Researcher: The target is a DUF3011 domain-containing protein from Xanthomonadales, possibly just one domain of it, and the binder is a nanobody.

Target sequence: MRCGVPEYWRGVRLVQQTSHAACVEGRSWGFDRAGIWVDKGCGGVFAAAGGWQPGPDWNRDFVVSCGSPQYRYYFCQVDVGARGRVLLQRQNSDSACVEGRTWGWNRAGIWVDKGCGAQFLVTRRW

Starting nanobody: QVQLVETGGGLVQPGGSLKLSCAASGSISRFVFMGWYRQAPGKQRELVATMIDGRAGISEDSVKGRFTISRDNAKNTVYLQMNSLKPEDTAVYYCNAAPRYSTGEEYWGQGTQVTVSS

What is the site like?

Modeller: It spans target strands carrying Phe75, Gln77, Gly104, Trp105, Asn106 and Trp111, and loops carrying Tyr73, Asp79, Arg107, Ala108, Asp113 and Trp126, so aromatic rings sit among polar and charged groups. All structures and outcomes here come from computation rather than measurement. Each trial is compared with the baseline, the best design so far.

Researcher: The first trial is R100H, in the binder's CDR3. Gain, loss or no change?

Modeller: A predicted loss. Arg100 lies against target Tyr73 and makes a backbone hydrogen bond to it. With histidine the nanobody has no reliable placement, so the contacts cannot say why. Arginine stays.

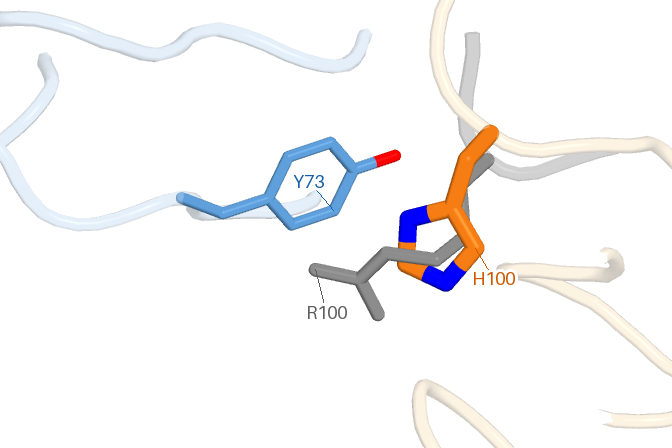
R100H beside target Tyr73, with the old side chain in gray, the new one in orange and the target in blue. Each close-up shows one of several predicted models, with close polar atoms joined by dashes; the text counts only contacts that most of the models share.

Researcher: Would the Y101R variant, one position along, outcompete the baseline?

Modeller: Plausibly not; they look evenly matched in the predictions. Tyr101 rests against target Tyr73 and Trp111 and hydrogen-bonds to Asp113. Arginine keeps Trp111 and forms a salt bridge with Asp113 but gives up Tyr73, while binder Gln44 leaves target Pro54. The charge pairing may offset the lost packing. The baseline is unchanged.

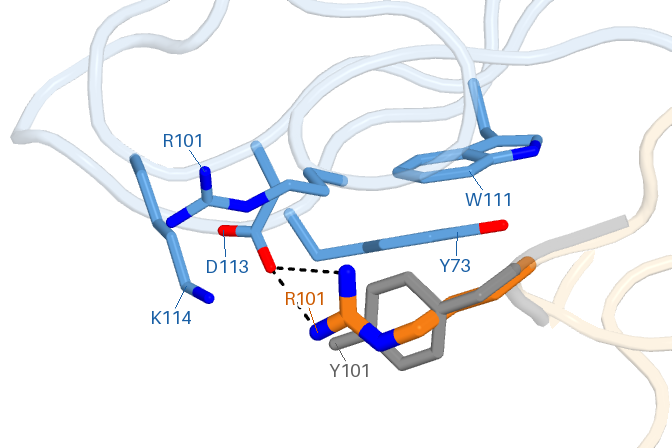
Y101R with target Tyr73, Trp111 and Asp113.

Researcher: Following A98R, also in CDR3, how does the binder compare with the baseline?

Modeller: It is predicted to bind worse. Ala98 sits against target Asn106, and the arginine variant has no dependable pose. A long, positive side chain may be hard to fit there, especially near target Arg107. Alanine stays.

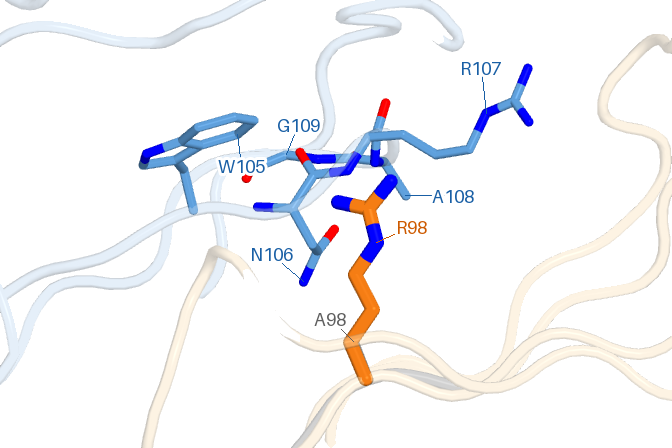
A98R laid onto the earlier pose, with target Trp105, Asn106, Arg107 and Ala108.

Researcher: Would A98V hurt the binder's grip?

Modeller: No, binding is expected to hold steady. Valine meets target Asn106 just as alanine does. There seems to be room for a small branched side chain, but it brings no clear benefit and is not kept.

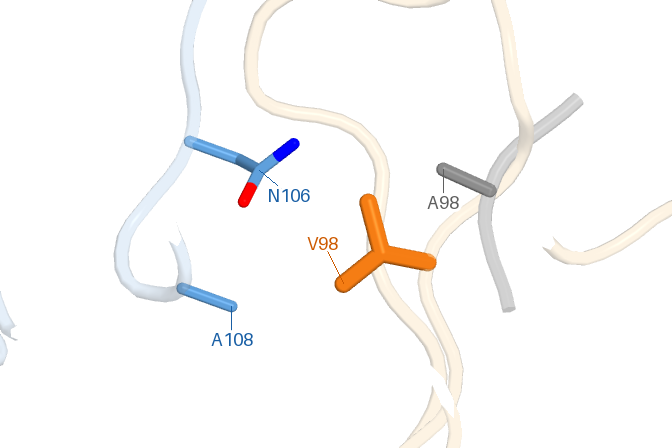
A98V with target Asn106 and Ala108.

Researcher: Characterise the effect of Y101G on binding.

Modeller: Unfavourable: predicted binding suffers, and no trustworthy pose emerges. Glycine removes both the ring that meets target Tyr73 and Trp111 and the hydroxyl that can bond to Asp113. It may also loosen CDR3. The starting design remains the baseline.

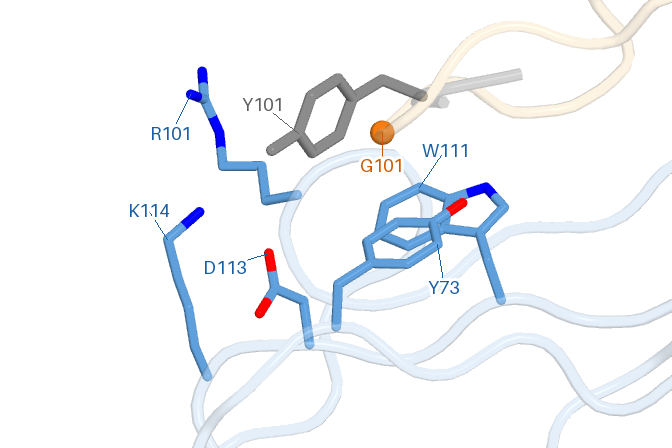
Y101G with target Tyr73, Trp111 and Asp113.

Researcher: Gain, loss or no change from A98I+Y101H?

Modeller: A large predicted gain, and both mutations enter the baseline. Ile98 offers a larger hydrocarbon surface to target Asn106. His101, a ring with polar nitrogens, preserves the packing with target Tyr73 and Trp111 and the hydrogen bond to Asp113.

The nanobody also shifts. Its framework Gln44 and Glu46 leave target Pro54 and Trp52 respectively, and its Gly104 loses a backbone hydrogen bond with target Trp105. A better seating of CDR3 may outweigh those losses, though this trial cannot divide the credit between the mutations.

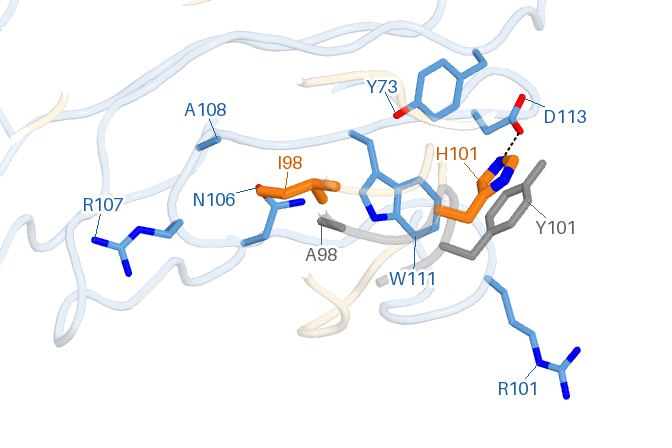
A98I+Y101H with target Tyr73, Asn106, Trp111 and Asp113.

Researcher: Would R30S, in CDR1, outcompete that baseline?

Modeller: No, it is predicted to lose. Neither arginine nor serine makes lasting contact with the target here, and although binder Glu106 gains packing against target Arg107, the contacts do not explain the decline. The baseline stands.

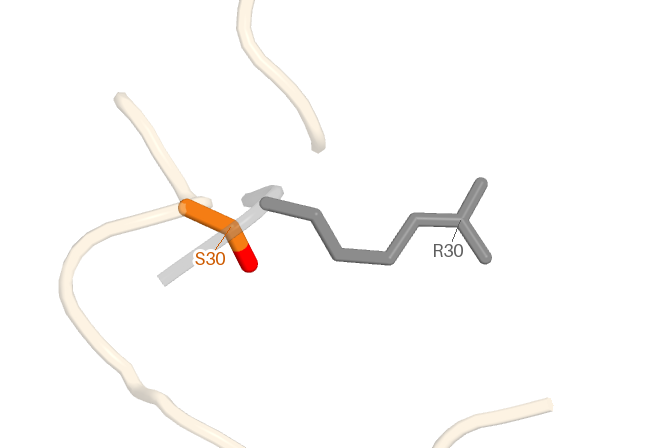
R30S, with no target residue near enough to be drawn.

Researcher: Following F33Y+I58Q+R100D, how does the binder compare?

Modeller: Its modelled binding is far worse, with no settled placement. In the baseline, CDR1 Phe33 touches target Ala108, while CDR2 Ile58 and CDR3 Arg100 meet target Gln77 and Tyr73 respectively, each through packing and a backbone hydrogen bond. The mutations add polarity at two hydrophobic positions and reverse a charge. Any of them could be responsible, and none is kept.

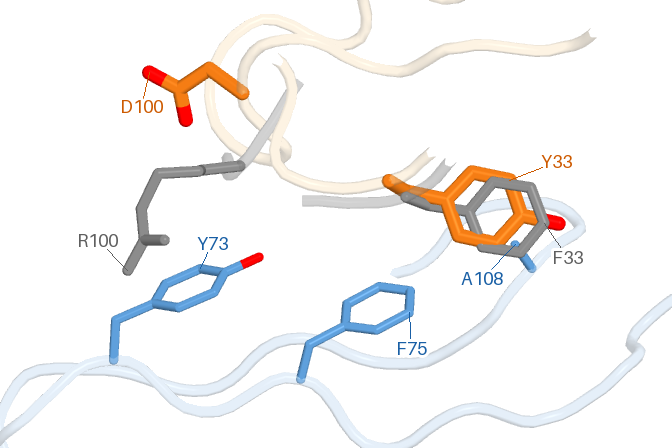
F33Y+R100D from this variant, laid onto the earlier pose, with target Tyr73, Phe75 and Ala108.

Researcher: Would N96K+S102Y+E106I, all in CDR3, hurt the grip?

Modeller: Yes, it is predicted to weaken binding greatly, leaving the pose uncertain. Binder Asn96 and Glu106 only graze target Arg107, and Ser102 makes a backbone hydrogen bond to target Trp111. Adding lysine while removing an acid could repel Arg107, and tyrosine could crowd the space around serine. These effects cannot be separated, and all three mutations are dropped.

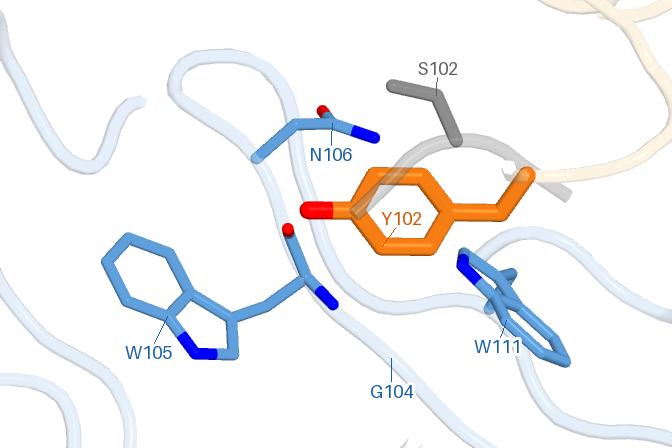
S102Y laid onto the earlier pose, with target Gly104, Trp105, Asn106 and Trp111.

Researcher: Characterise the effect of I98V.

Modeller: Strongly unfavourable: computed binding suffers badly. Valine still touches target Asn106, but the nanobody moves, bringing its Gln44 against target Trp52 and Pro54 and its Glu106 against target Arg107. Those added contacts do not rescue it.

This mutation removes just one carbon, so it isolates the value of isoleucine in this background. Since valine also does no better than alanine in the starting design, isoleucine may fill a space that neither smaller residue can. Ile98 stays.

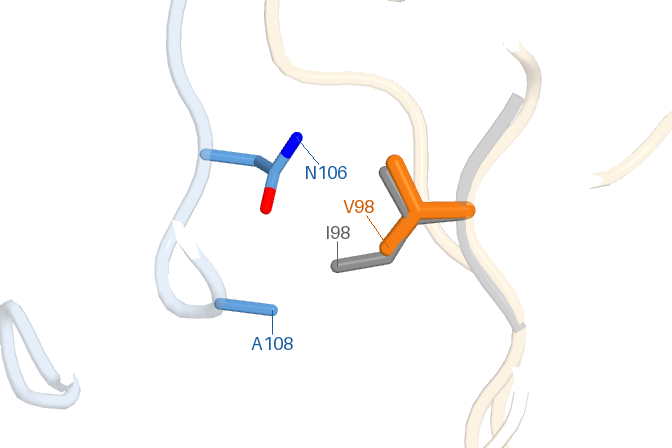
I98V with target Asn106 and Ala108, the old binder laid onto the new pose.

Researcher: Gain, loss or no change from H101M+T103S?

Modeller: A large predicted loss. Met101 still lies against target Tyr73 and Trp111, but the hydrogen bond to Asp113 is gone. Binder Thr103 brushes target Gly100, Gly104, Trp105 and Trp111, whereas serine holds no consistent contact. Losing the bond to Asp113 is a plausible cause, although T103S may share the blame. Neither is carried forward.

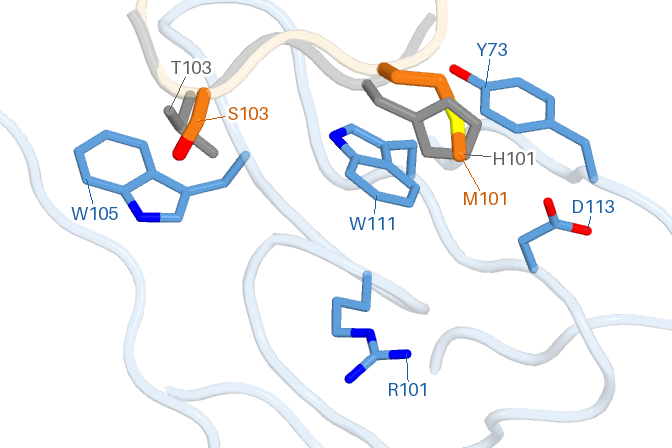
H101M+T103S with target Tyr73, Trp105, Trp111 and Asp113, the old binder laid onto the new pose.

Researcher: Would R30S+I52V+R100Y outcompete the baseline?

Modeller: Yes, the predictions suggest it would, and all three are adopted. Ser30 has no regular target partner. In CDR2, the smaller Val52 retains isoleucine's contacts with target Phe75 and Gln77. Tyr100 rests against target Tyr73, and the backbone hydrogen bond to that residue now comes from binder His101 instead of position 100.

Pairing two aromatic rings may help, but no mutation is isolated here. R30S is unfavourable alone, so either its companions outweigh it or it behaves differently alongside them.

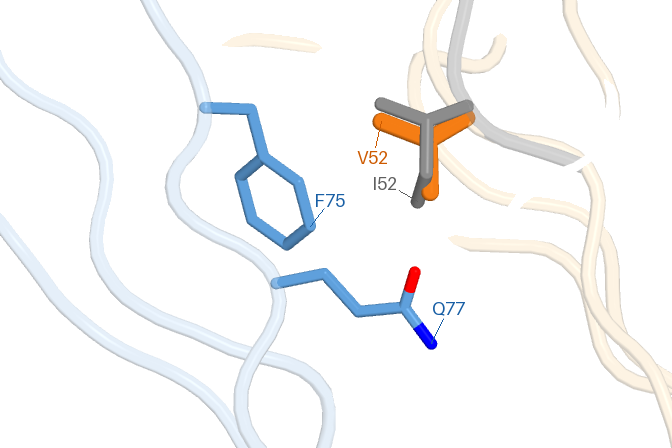
I52V with target Phe75 and Gln77, the old binder laid onto the new pose.

Researcher: Following A56P, in CDR2, how does the binder compare?

Modeller: It is predicted to bind better, and Pro56 joins the baseline. Neither alanine nor proline steadily touches the target, but elsewhere binder Glu106 gains a salt bridge with target Arg107. Proline restricts the backbone and might hold CDR2 in a useful shape, though that indirect effect is only an inference.

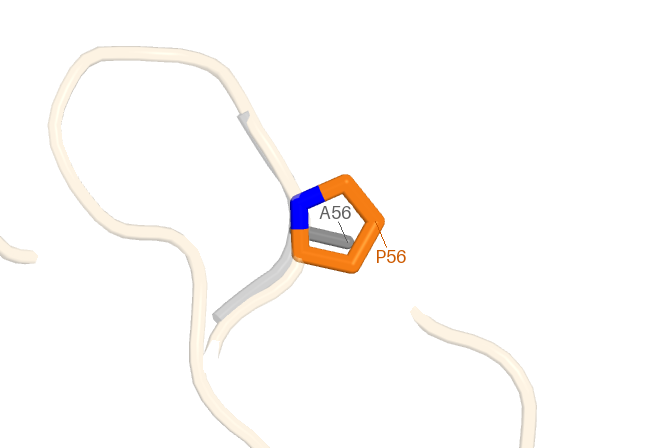
A56P, with no target residue near enough to be drawn.

Researcher: Would G57S+Y100M+G104Y hurt the grip?

Modeller: Yes, expected binding weakens sharply, and the variant cannot be placed with confidence. Binder Gly57 lightly touches target Gln77, and binder Gly104 skims target Trp105 and Asn106. Replacing these glycines could crowd the interface or strain the loops, while Y100M removes the ring against target Tyr73. The cause is unresolved, and the baseline stands.

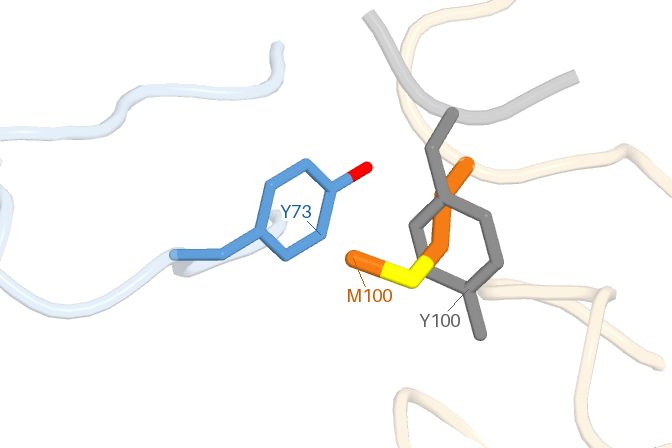
Y100M with target Tyr73.

Researcher: Characterise the effect of S102I.

Modeller: Very unfavourable: predicted binding falls steeply, with no convincing pose. In this baseline Ser102 makes backbone hydrogen bonds to target Asn106 and Trp111. Such bonds need a close approach, which a bulky, branched side chain probably obstructs. Serine stays.

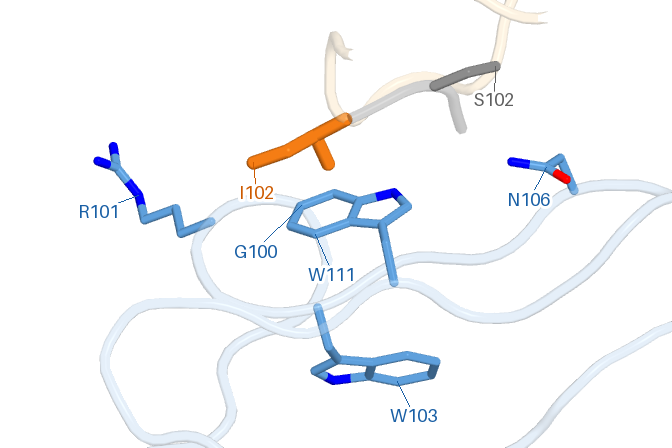
S102I laid onto the earlier pose, with target Trp103, Asn106 and Trp111.

Researcher: Gain, loss or no change from G57I+H101G?

Modeller: A large predicted loss, again without a reliable pose. His101 packs with target Tyr73 and Trp111, bonds to Asp113 and makes a backbone hydrogen bond to Tyr73. Glycine strips away its side chain, echoing the unfavourable Y101G, but isoleucine at binder position 57 could also crowd target Gln77. Neither mutation is kept.

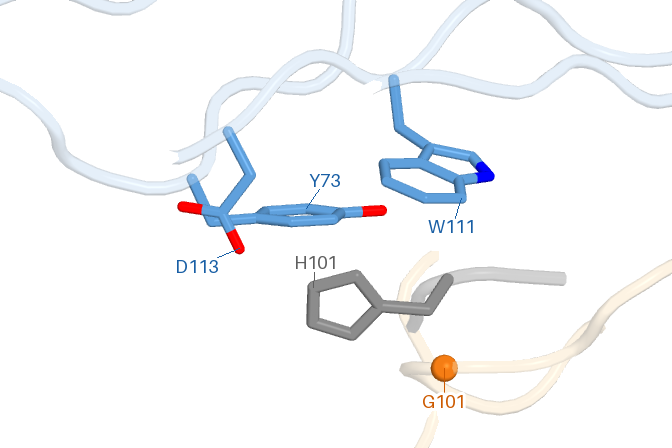
H101G laid onto the earlier pose, with target Tyr73, Trp111 and Asp113.

Researcher: Which design comes out best overall?

Modeller: The one carrying R30S+I52V+A56P+A98I+R100Y+Y101H. It is predicted to bind far better than the start, and its interface is modelled with confidence.

Final sequence: QVQLVETGGGLVQPGGSLKLSCAASGSISSFVFMGWYRQAPGKQRELVATMVDGRPGISEDSVKGRFTISRDNAKNTVYLQMNSLKPEDTAVYYCNAIPYHSTGEEYWGQGTQVTVSS

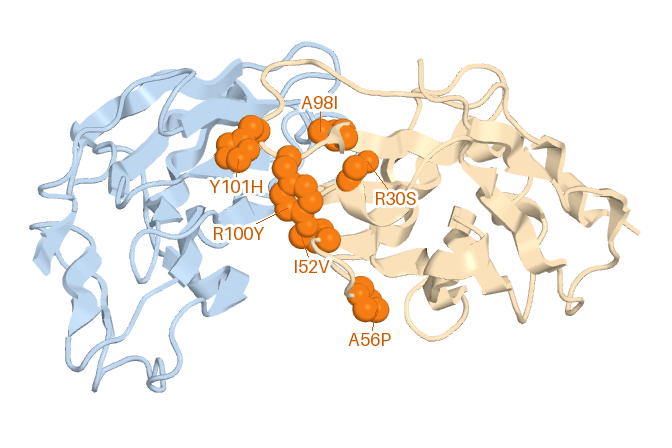
The whole final complex, with the target in pale blue, the binder in pale orange and the side chains that differ from the start as orange spheres.

Researcher: What does this target want from a binder?

Modeller: The predictions favour a closely fitted CDR3. That means isoleucine at 98 against target Asn106, and a small residue, serine, at 102 for the backbone bonds to target Asn106 and Trp111. At 101 they favour a side chain that both packs against target Trp111 and donates a hydrogen bond to Asp113. Tyrosine, arginine and histidine all do so, and the best design uses histidine, which also meets target Tyr73.

Around that core, the best design sets Tyr100 against target Tyr73, and Glu106 and Trp108 against target Arg107. Its hydrophobic Val32 and Phe33 together cover target Tyr73, Phe75 and Ala108, while its Thr50, Val52 and Ile58 surround target Gln77 with packing and hydrogen bonds. Their separate contributions are untested, whereas proline at 56 is favoured on its own despite lacking steady contact.

The predictions argue against arginine at 98 or trimming Ile98 to valine, against histidine at 100, glycine at 101 and bulk at 102. More tentatively, since those mutations come in groups, they discourage replacing the binder's glycines at 57 and 104 or making its surface more positive near target Arg107.